The target is a DUF2268 domain-containing protein from Bacillaceae.

Target sequence: MYKPSRKTKEIYTSLVKEDVWAKCDKFLKKYQKLWNGPDIPIYIFPFNQSNRGNDNKSGLSFADMMYLFIGDIEDEKELEALFIHEYHHVCRIHYQKKDVDNYSLLDSIIIEGLAEHSVKIHCGEKYNADWCRKYKEEELEDYWSKYLKDNLDVNKSDYVHDALLFGLGKYPDMLGYCYGFHLITKFKKQKSFPEKAYFILESEKFLV

Starting minibinder sequence: MYTPEVMEEMAKRFKKYADPDSAEKLEKLVRAFAAVPPGDEVEMEEVIEALRNVLLDLAERNGLHH

A model of the two together, with the target as the first chain:
């Protein structure tokens, strides 16, 4: 199907009007310098969220490129939050030198928690994704015991990895993401490192 | 802001992460992008939407996303 929806045309027009490409170039210069990160292409596409989820944005990150899927975002800080989350992924993939295809569930939990914690640091809690506040600490520790602790070595290629990370089927929604944010919060209460160190620290170091 | 050269580079970079069928789909859409007549905003938007849909589908299978 190659015929664009009316919504897609409106979103694309908005991206041009808001000068989203220039804003993302500004963010790249800022965070590349701050994190000593790679210079990478950023590919921006309109995002038409028509089904589940109320998100107006999404991203896709690799060691050497990044994709941003952007809908109705007029708040520049909301755009910066998306950029930070995805560019943090780029930097961690870059510095860890481990193929994402070989990621364990723990690796995925940690990279997601780290990225959103960076959003908290630079943009504030207001701009964290809603899943950061979805569960109480007591609930998260119960879910860890029931679902996560014995599955940390499950590889990304195994369907169980994504089921636990995203909370599919019977699992609590966004479970791995939620626990990742919680775990990084706990880690940072006990230990202090320069921001750039979080791209290098092994995932297992965050188990506190 | 996108030129055919930028889109060709994108497809080449993506090829190392994608299965052959996914890479072929992306390459075909990049060629379609290059063939859009100057000033044909409707066809350009159709190709952009198709590219986005392919990339989003692949994101669920091949890369880090949220």
């Amino acid at each position: 199907m190659y015929k664009p929806s009316r919504k897609t045309k409106e979103i694309y027009t908005s991206l041009v009007k808001e000068d989203v490409w220039a804003k993302c170039d500004k963010f790249l210069k800022k965070y590349q310098k701050l994190w000593n990160g790679p210079d990478i292409p950023i590919y921006i596409f309109p995002f038409n969220q028509s089904n589940r989820g109320n998100d107006n944005k999404s991203g896709l990150s690799f060691a050497d490129m990044m994709y941003l899927f952007i809908g109705d975002i007029e708040d520049e800080k909301e755009l910066e939050a998306l950029f930070i989350h995805e560019y943090h992924h780029v930097c961690r993939i870059h510095y860890q030198k481990k193929d994402v295809d070989n990621y364990s569930l723990l690796d995925s939990i940690i990279i997601e928690g780290l990225a959103e914690h960076s959003v908290k640091i630079h943009c504030g809690e207001k701009y964290n994704a809603d899943w950061c506040r979805k569960y109480k600490e007591e609930e998260l520790e119960d879910y860890w015991s029931k679902y996560l602790k014995d599955n940390l070595d499950v590889n990304k290629s195994d369907y169980v990895h994504d089921a636990l990370l995203f909370g599919l089927g019977k699992y609590p929604d966004m479970l791995g993401y939620c626990y990742g944010f919680h775990l990084i919060t706990k880690f940072k209460k006990q230990k202090s490192f320069p921001e750039k160190a979080y791209f290098i620290l092994e995932s297992e170091k965050f188990l506190v | 802001m996108y030129t055919p050269e930028v889109m060709e580079e994108m497809a080449k970079r993506f090829k190392k992460y994608a299965d052959p069928d996914s890479a072929e789909k992306l390459e075909k859409l990049v060629r379609a992008f290059a063939a859009v007549p100057p000033g044909d905003e409707v066809e350009m938007e159709e190709v952009i939407e198709a590219l986005r849909n392919v990339l989003l589908d692949l994101a669920e299978r091949n890369g880090l996303h949220h």

Every structure and binding effect described here is a computational prediction, not a measurement.

In the first round, is p.Lys16Asn + p.Glu49Ile harmful or helpful?

Prediction: Neither, apparently, so the starting design remains the parent sequence, the best so far. Binder position 16 loses its salt bridge to target Asp64, but binder Arg13 forms one, perhaps compensating. Binder Ile49 still rests against target Pro4 and Thr8, without glutamate's hydrogen bonds.

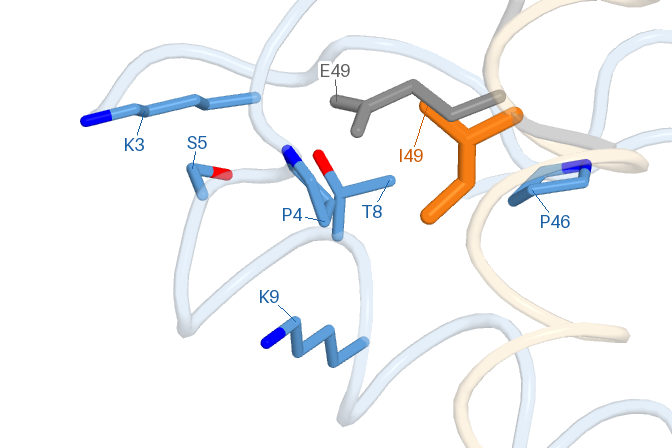
Binder p.Glu49Ile, with the old side chain gray, the new one orange, and target residues including Pro4, Ser5 and Thr8 blue. Each close-up shows one of several predicted models, with close polar atoms joined by dashes; the text goes by what most predictions agree on, which may be fewer bonds.

Does p.Tyr2Phe + p.Leu56Gly compromise recognition of the target?

Prediction: Yes, recognition is compromised. Lacking a hydroxyl, binder Phe2 loses the hydrogen bonds to target Trp21 and the Ile44 backbone. Binder Gly56 gives up most of leucine's packing against target Phe47 and Phe69. Either loss could be responsible.

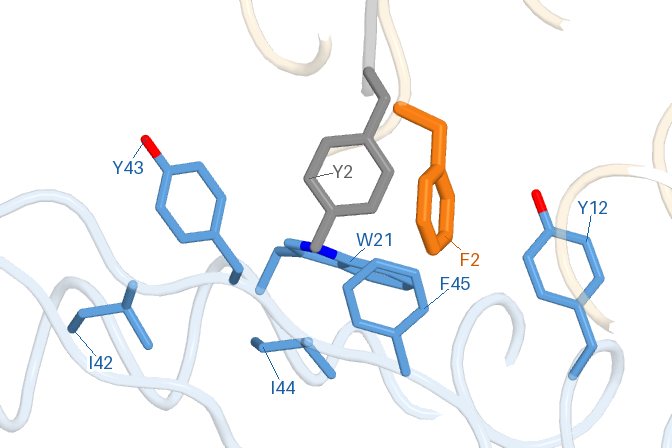
Binder p.Tyr2Phe with target Tyr12, Trp21 and Ile44.

Can p.Lys16Ile be regarded as beneficial for engagement of the target?

Prediction: No, it is highly detrimental. Isoleucine cannot reproduce lysine's salt bridge to target Asp64, and the binder cannot be placed reliably. Yet the Asn16 variant tolerates losing that bridge, so the contacts leave this drop unexplained.

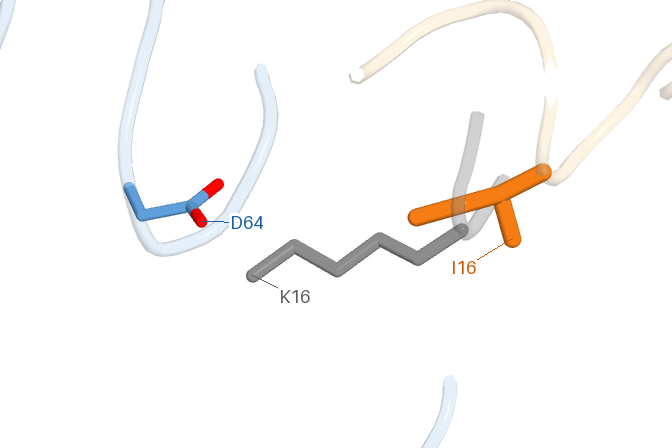
Binder p.Lys16Ile with target Asp64.

Is the p.Phe14Tyr variant predicted to be the better binder here?

Prediction: No, it is comparable, and is not kept. The ring retains target Phe62 and Met65 but loses Tyr67. This largely hydrophobic patch seems to accept an added hydroxyl without rewarding it.

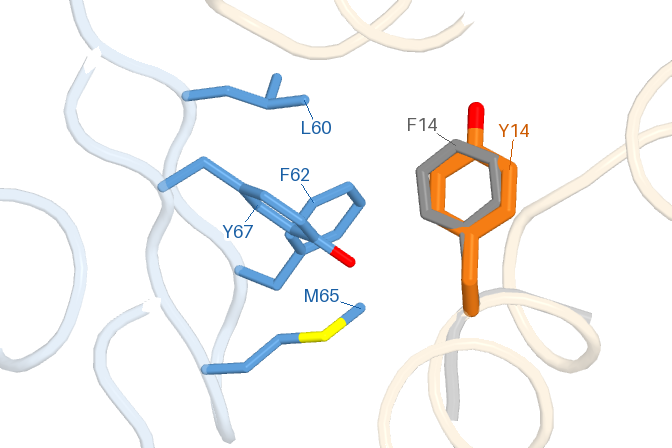
Binder p.Phe14Tyr with target Phe62, Met65 and Tyr67.

Would you expect p.Phe14Arg + p.Glu45Gln to destabilise the binder–target complex?

Prediction: Yes, severe destabilisation is likely. In the parent sequence, Phe14 meets target Phe62, Met65 and Tyr67, while Glu45 touches target Lys9. The variant has no dependable bound arrangement. A charge in the hydrophobic patch is a plausible cause, though neither substitution is tested alone.

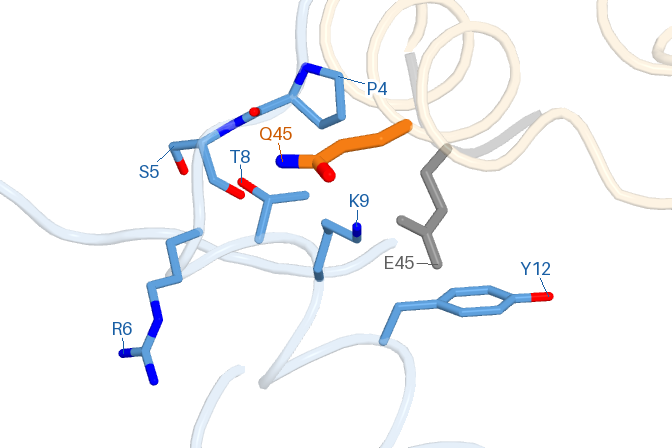
Binder p.Glu45Gln, overlaid on the parent's pose, with target Pro4, Lys9 and Tyr12.

Judge the p.Leu55Trp variant: does binding to the target drop?

Prediction: Yes, it drops. Leu55, on the binder's third helix, sits against target Phe45, Tyr67 and Phe69. Tryptophan loses Phe69, and binder Met1 and Tyr2 stop packing against target Trp21, suggesting that the bulky ring shifts the wider fit.

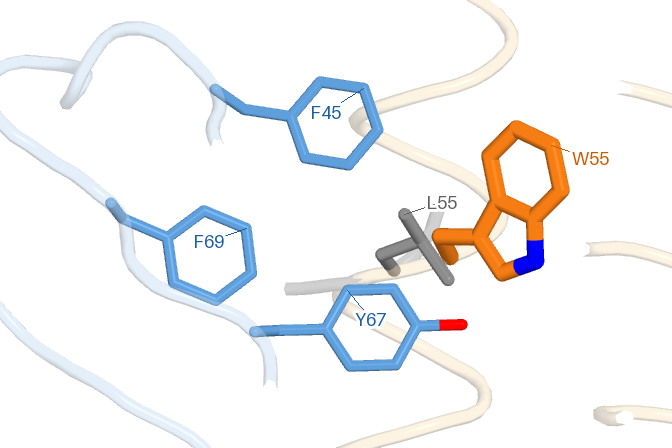
Binder p.Leu55Trp with target Phe45, Tyr67 and Phe69.

Is p.Glu46Gly + p.Ala59Val harmful or helpful?

Prediction: Very helpful, apparently, and this becomes the parent sequence. Binder Gly46 only grazes target Tyr2, Lys3 and Pro4, where glutamate packs, while Val59, like alanine, meets target Leu60. Binder Ala32 now reaches target Tyr2, and binder Met44 reaches target Tyr12. Removing the glutamate may let the target's N-terminus settle closer, but the gain belongs to the pair.

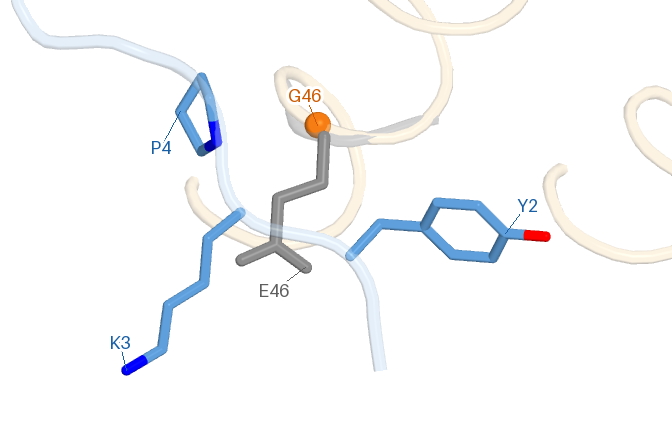
Binder p.Glu46Gly with target Tyr2, Lys3 and Pro4.

Does p.Tyr17Leu compromise recognition of the target?

Prediction: Yes, severely. Tyr17, on the binder's first helix, lies against target Phe62, Asp64 and Met65 and hydrogen-bonds to Asp64. Leucine keeps only Phe62, and binder Lys16 also loses its salt bridge. This site seems to need a broad ring with a polar tip.

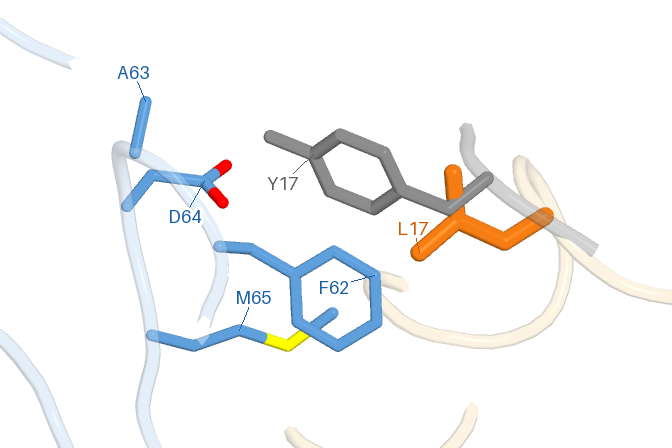
Binder p.Tyr17Leu with target Phe62, Asp64 and Met65.

Can p.Val47Ile + p.Arg52Ala be regarded as beneficial for engagement of the target?

Prediction: No, it is strongly detrimental. Binder position 47 touches target Tyr2 either way. Binder Ala52 still meets target Phe45 and Phe69 but loses arginine's hydrogen bonds to target Thr8, Asn48 and the Pro46 backbone. So short a side chain may leave the site underfilled, though Ile47 could also contribute.

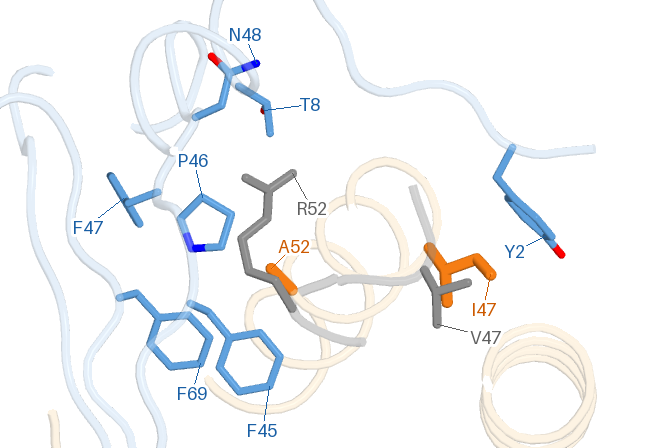
Binder p.Val47Ile + p.Arg52Ala with target Tyr2, Thr8, Phe45 and Phe69.

Is the p.Glu45Leu + p.Val59Lys variant predicted to be the better binder here?

Prediction: Yes, it is better, and becomes the parent sequence. Binder Leu45 adds target Lys9 to its contacts with Pro4 and Tyr12, whose rings suit a nonpolar neighbour. Binder Lys59 keeps target Leu60 and adds a hydrogen bond to Ser58. This round cannot separate their contributions.

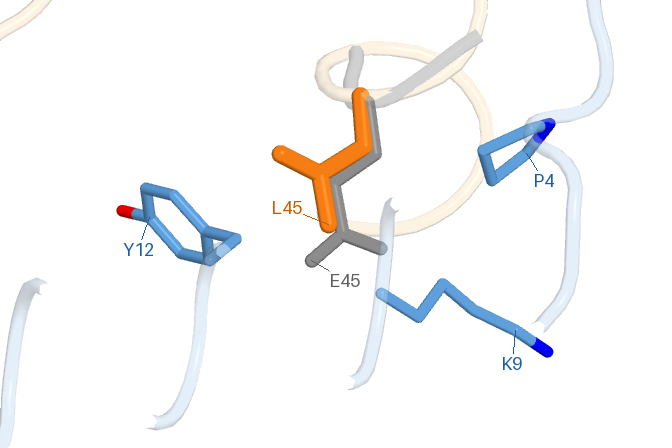
Binder p.Glu45Leu with target Pro4, Lys9 and Tyr12.

Would you expect p.Val42Glu + p.Leu45Ile to destabilise the complex?

Prediction: No, stability likely stays the same, and the parent sequence stands. Binder Glu42 retains target Pro4 and forms a salt bridge with Lys9, while binder Ile45 adds target Thr8. Extra contacts need not help, perhaps because pairing charges costs favourable interactions with water.

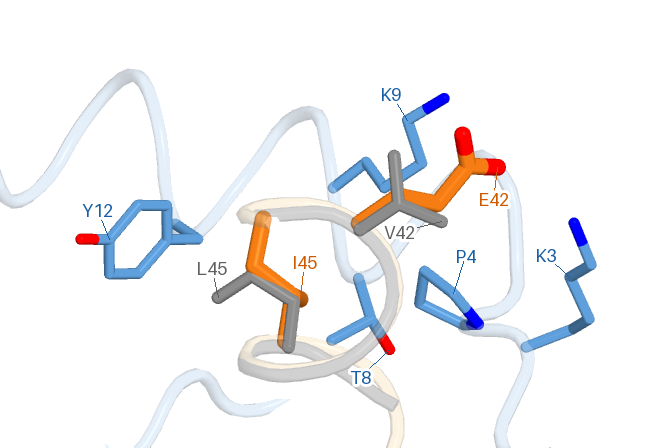
Binder p.Val42Glu + p.Leu45Ile with target Pro4, Thr8 and Lys9.

Judge the p.Leu51Asn + p.His66Gln variant: does binding drop?

Prediction: Yes, it drops sharply. Binder Leu51 lies against target Phe45, whereas polar asparagine finds no lasting partner. At the binder's tail, position 66 trades hydrogen bonds with target His89 and Glu112 for bonding to His85. Lost hydrophobic packing is a reasonable explanation, but the tail may matter too.

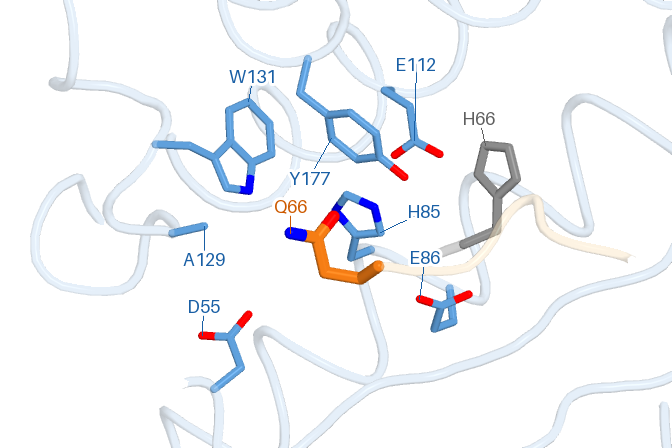
Binder p.His66Gln, with the parent overlaid on the new pose, and target His85, Glu112 and Tyr177.

Is p.Arg13Leu + p.Arg52Leu harmful or helpful?

Prediction: Neither, apparently, so both arginines stay. Binder Leu13 keeps target Met65 but loses Pro41 and the hydrogen bond to the Asp64 backbone. Binder Leu52 forfeits hydrogen bonds yet nestles among target Phe45, Phe47 and Phe69. Compared with the Ala52 variant, this suggests that sufficient nonpolar bulk can replace arginine's polar contacts.

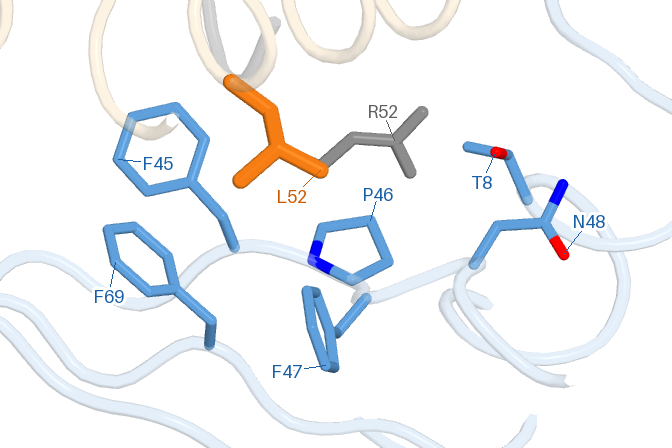
Binder p.Arg52Leu with target Phe45, Phe47 and Phe69.

Does p.Leu58Tyr compromise recognition of the target?

Prediction: No, recognition improves, making this the parent sequence. Leu58, on the binder's third helix, has no consistent target contact, but tyrosine reaches target Phe62. Binder Arg13 also regains its salt bridge to target Asp64. The substitution earns the credit alone, probably through its longer, aromatic side chain.

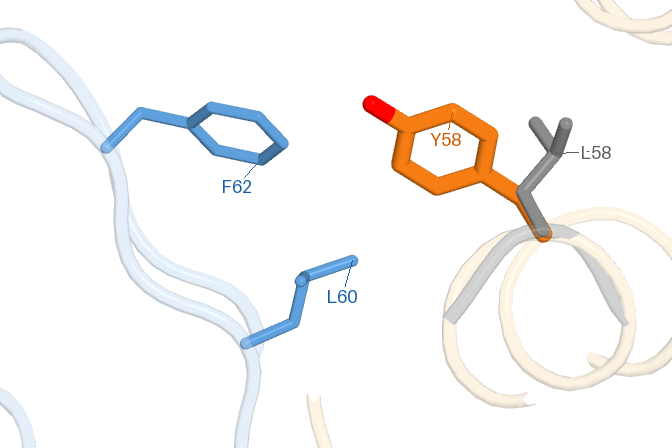
Binder p.Leu58Tyr with target Leu60 and Phe62.

Can p.Lys59Gly be regarded as beneficial for engagement of the target?

Prediction: No, it is inconsequential, and lysine stays. Glycine loses the hydrogen bonds to target Ser58 and the target Gly59 backbone, and only brushes Leu60. Those contacts appear dispensable, hinting that binder Leu45 matters more in the earlier paired gain.

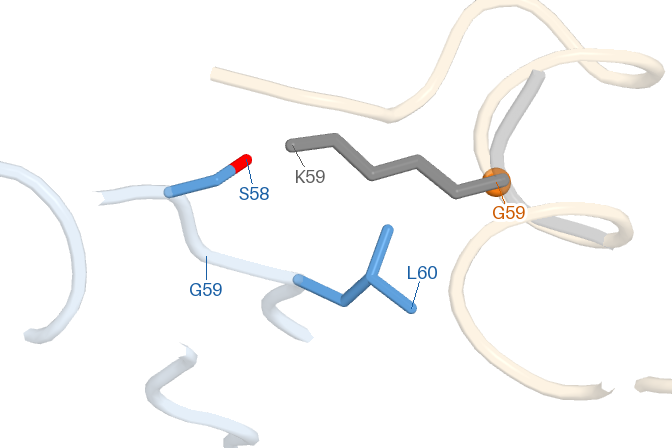
Binder p.Lys59Gly with target Ser58, Gly59 and Leu60.

Is the p.Leu45Ile variant predicted to be the better binder here?

Prediction: No, it is comparable, and leucine stays. Both isomers contact target Pro4, Lys9 and Tyr12, so this patch seems indifferent to where the side chain branches.

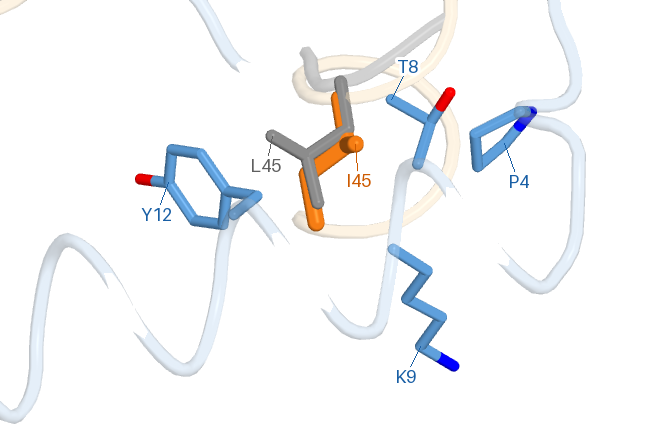
Binder p.Leu45Ile with target Pro4, Lys9 and Tyr12.

The best design overall carries p.Glu45Leu + p.Glu46Gly + p.Leu58Tyr + p.Ala59Lys. It is predicted to bind far better than the start, with a confidently modelled interface.

Final sequence: MYTPEVMEEMAKRFKKYADPDSAEKLEKLVRAFAAVPPGDEVEMLGVIEALRNVLLDYKERNGLHH

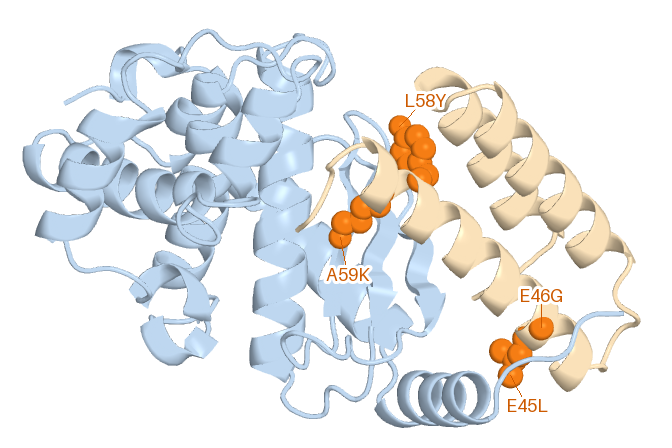
The final complex, with the target pale blue, the binder pale orange, and side chains that differ from the start as orange spheres.

What, then, does this target want? The predictions favour hydrophobic cover for its strand residues Phe45, Tyr67 and Phe69, supplied by binder Leu51, Leu55 and Leu56, with arginine or leucine at 52. Around target Phe62, Asp64 and Met65, they favour aromatic binder residues at 14, 17 and 58, alongside Lys16. Near the target's N-terminus, they favour leucine or isoleucine at binder position 45 and glycine at 46, while binder Tyr2 offers a hydroxyl to the target Ile44 backbone. Binder position 59 appears permissive.

In the binder, the predictions argue against isoleucine at 16, leucine at 17 and tryptophan at 55. Less certainly, because the evidence comes from paired substitutions, they also discourage charge at 14, polarity at 51, tiny residues at 52 or 56, and loss of the hydroxyl at 2.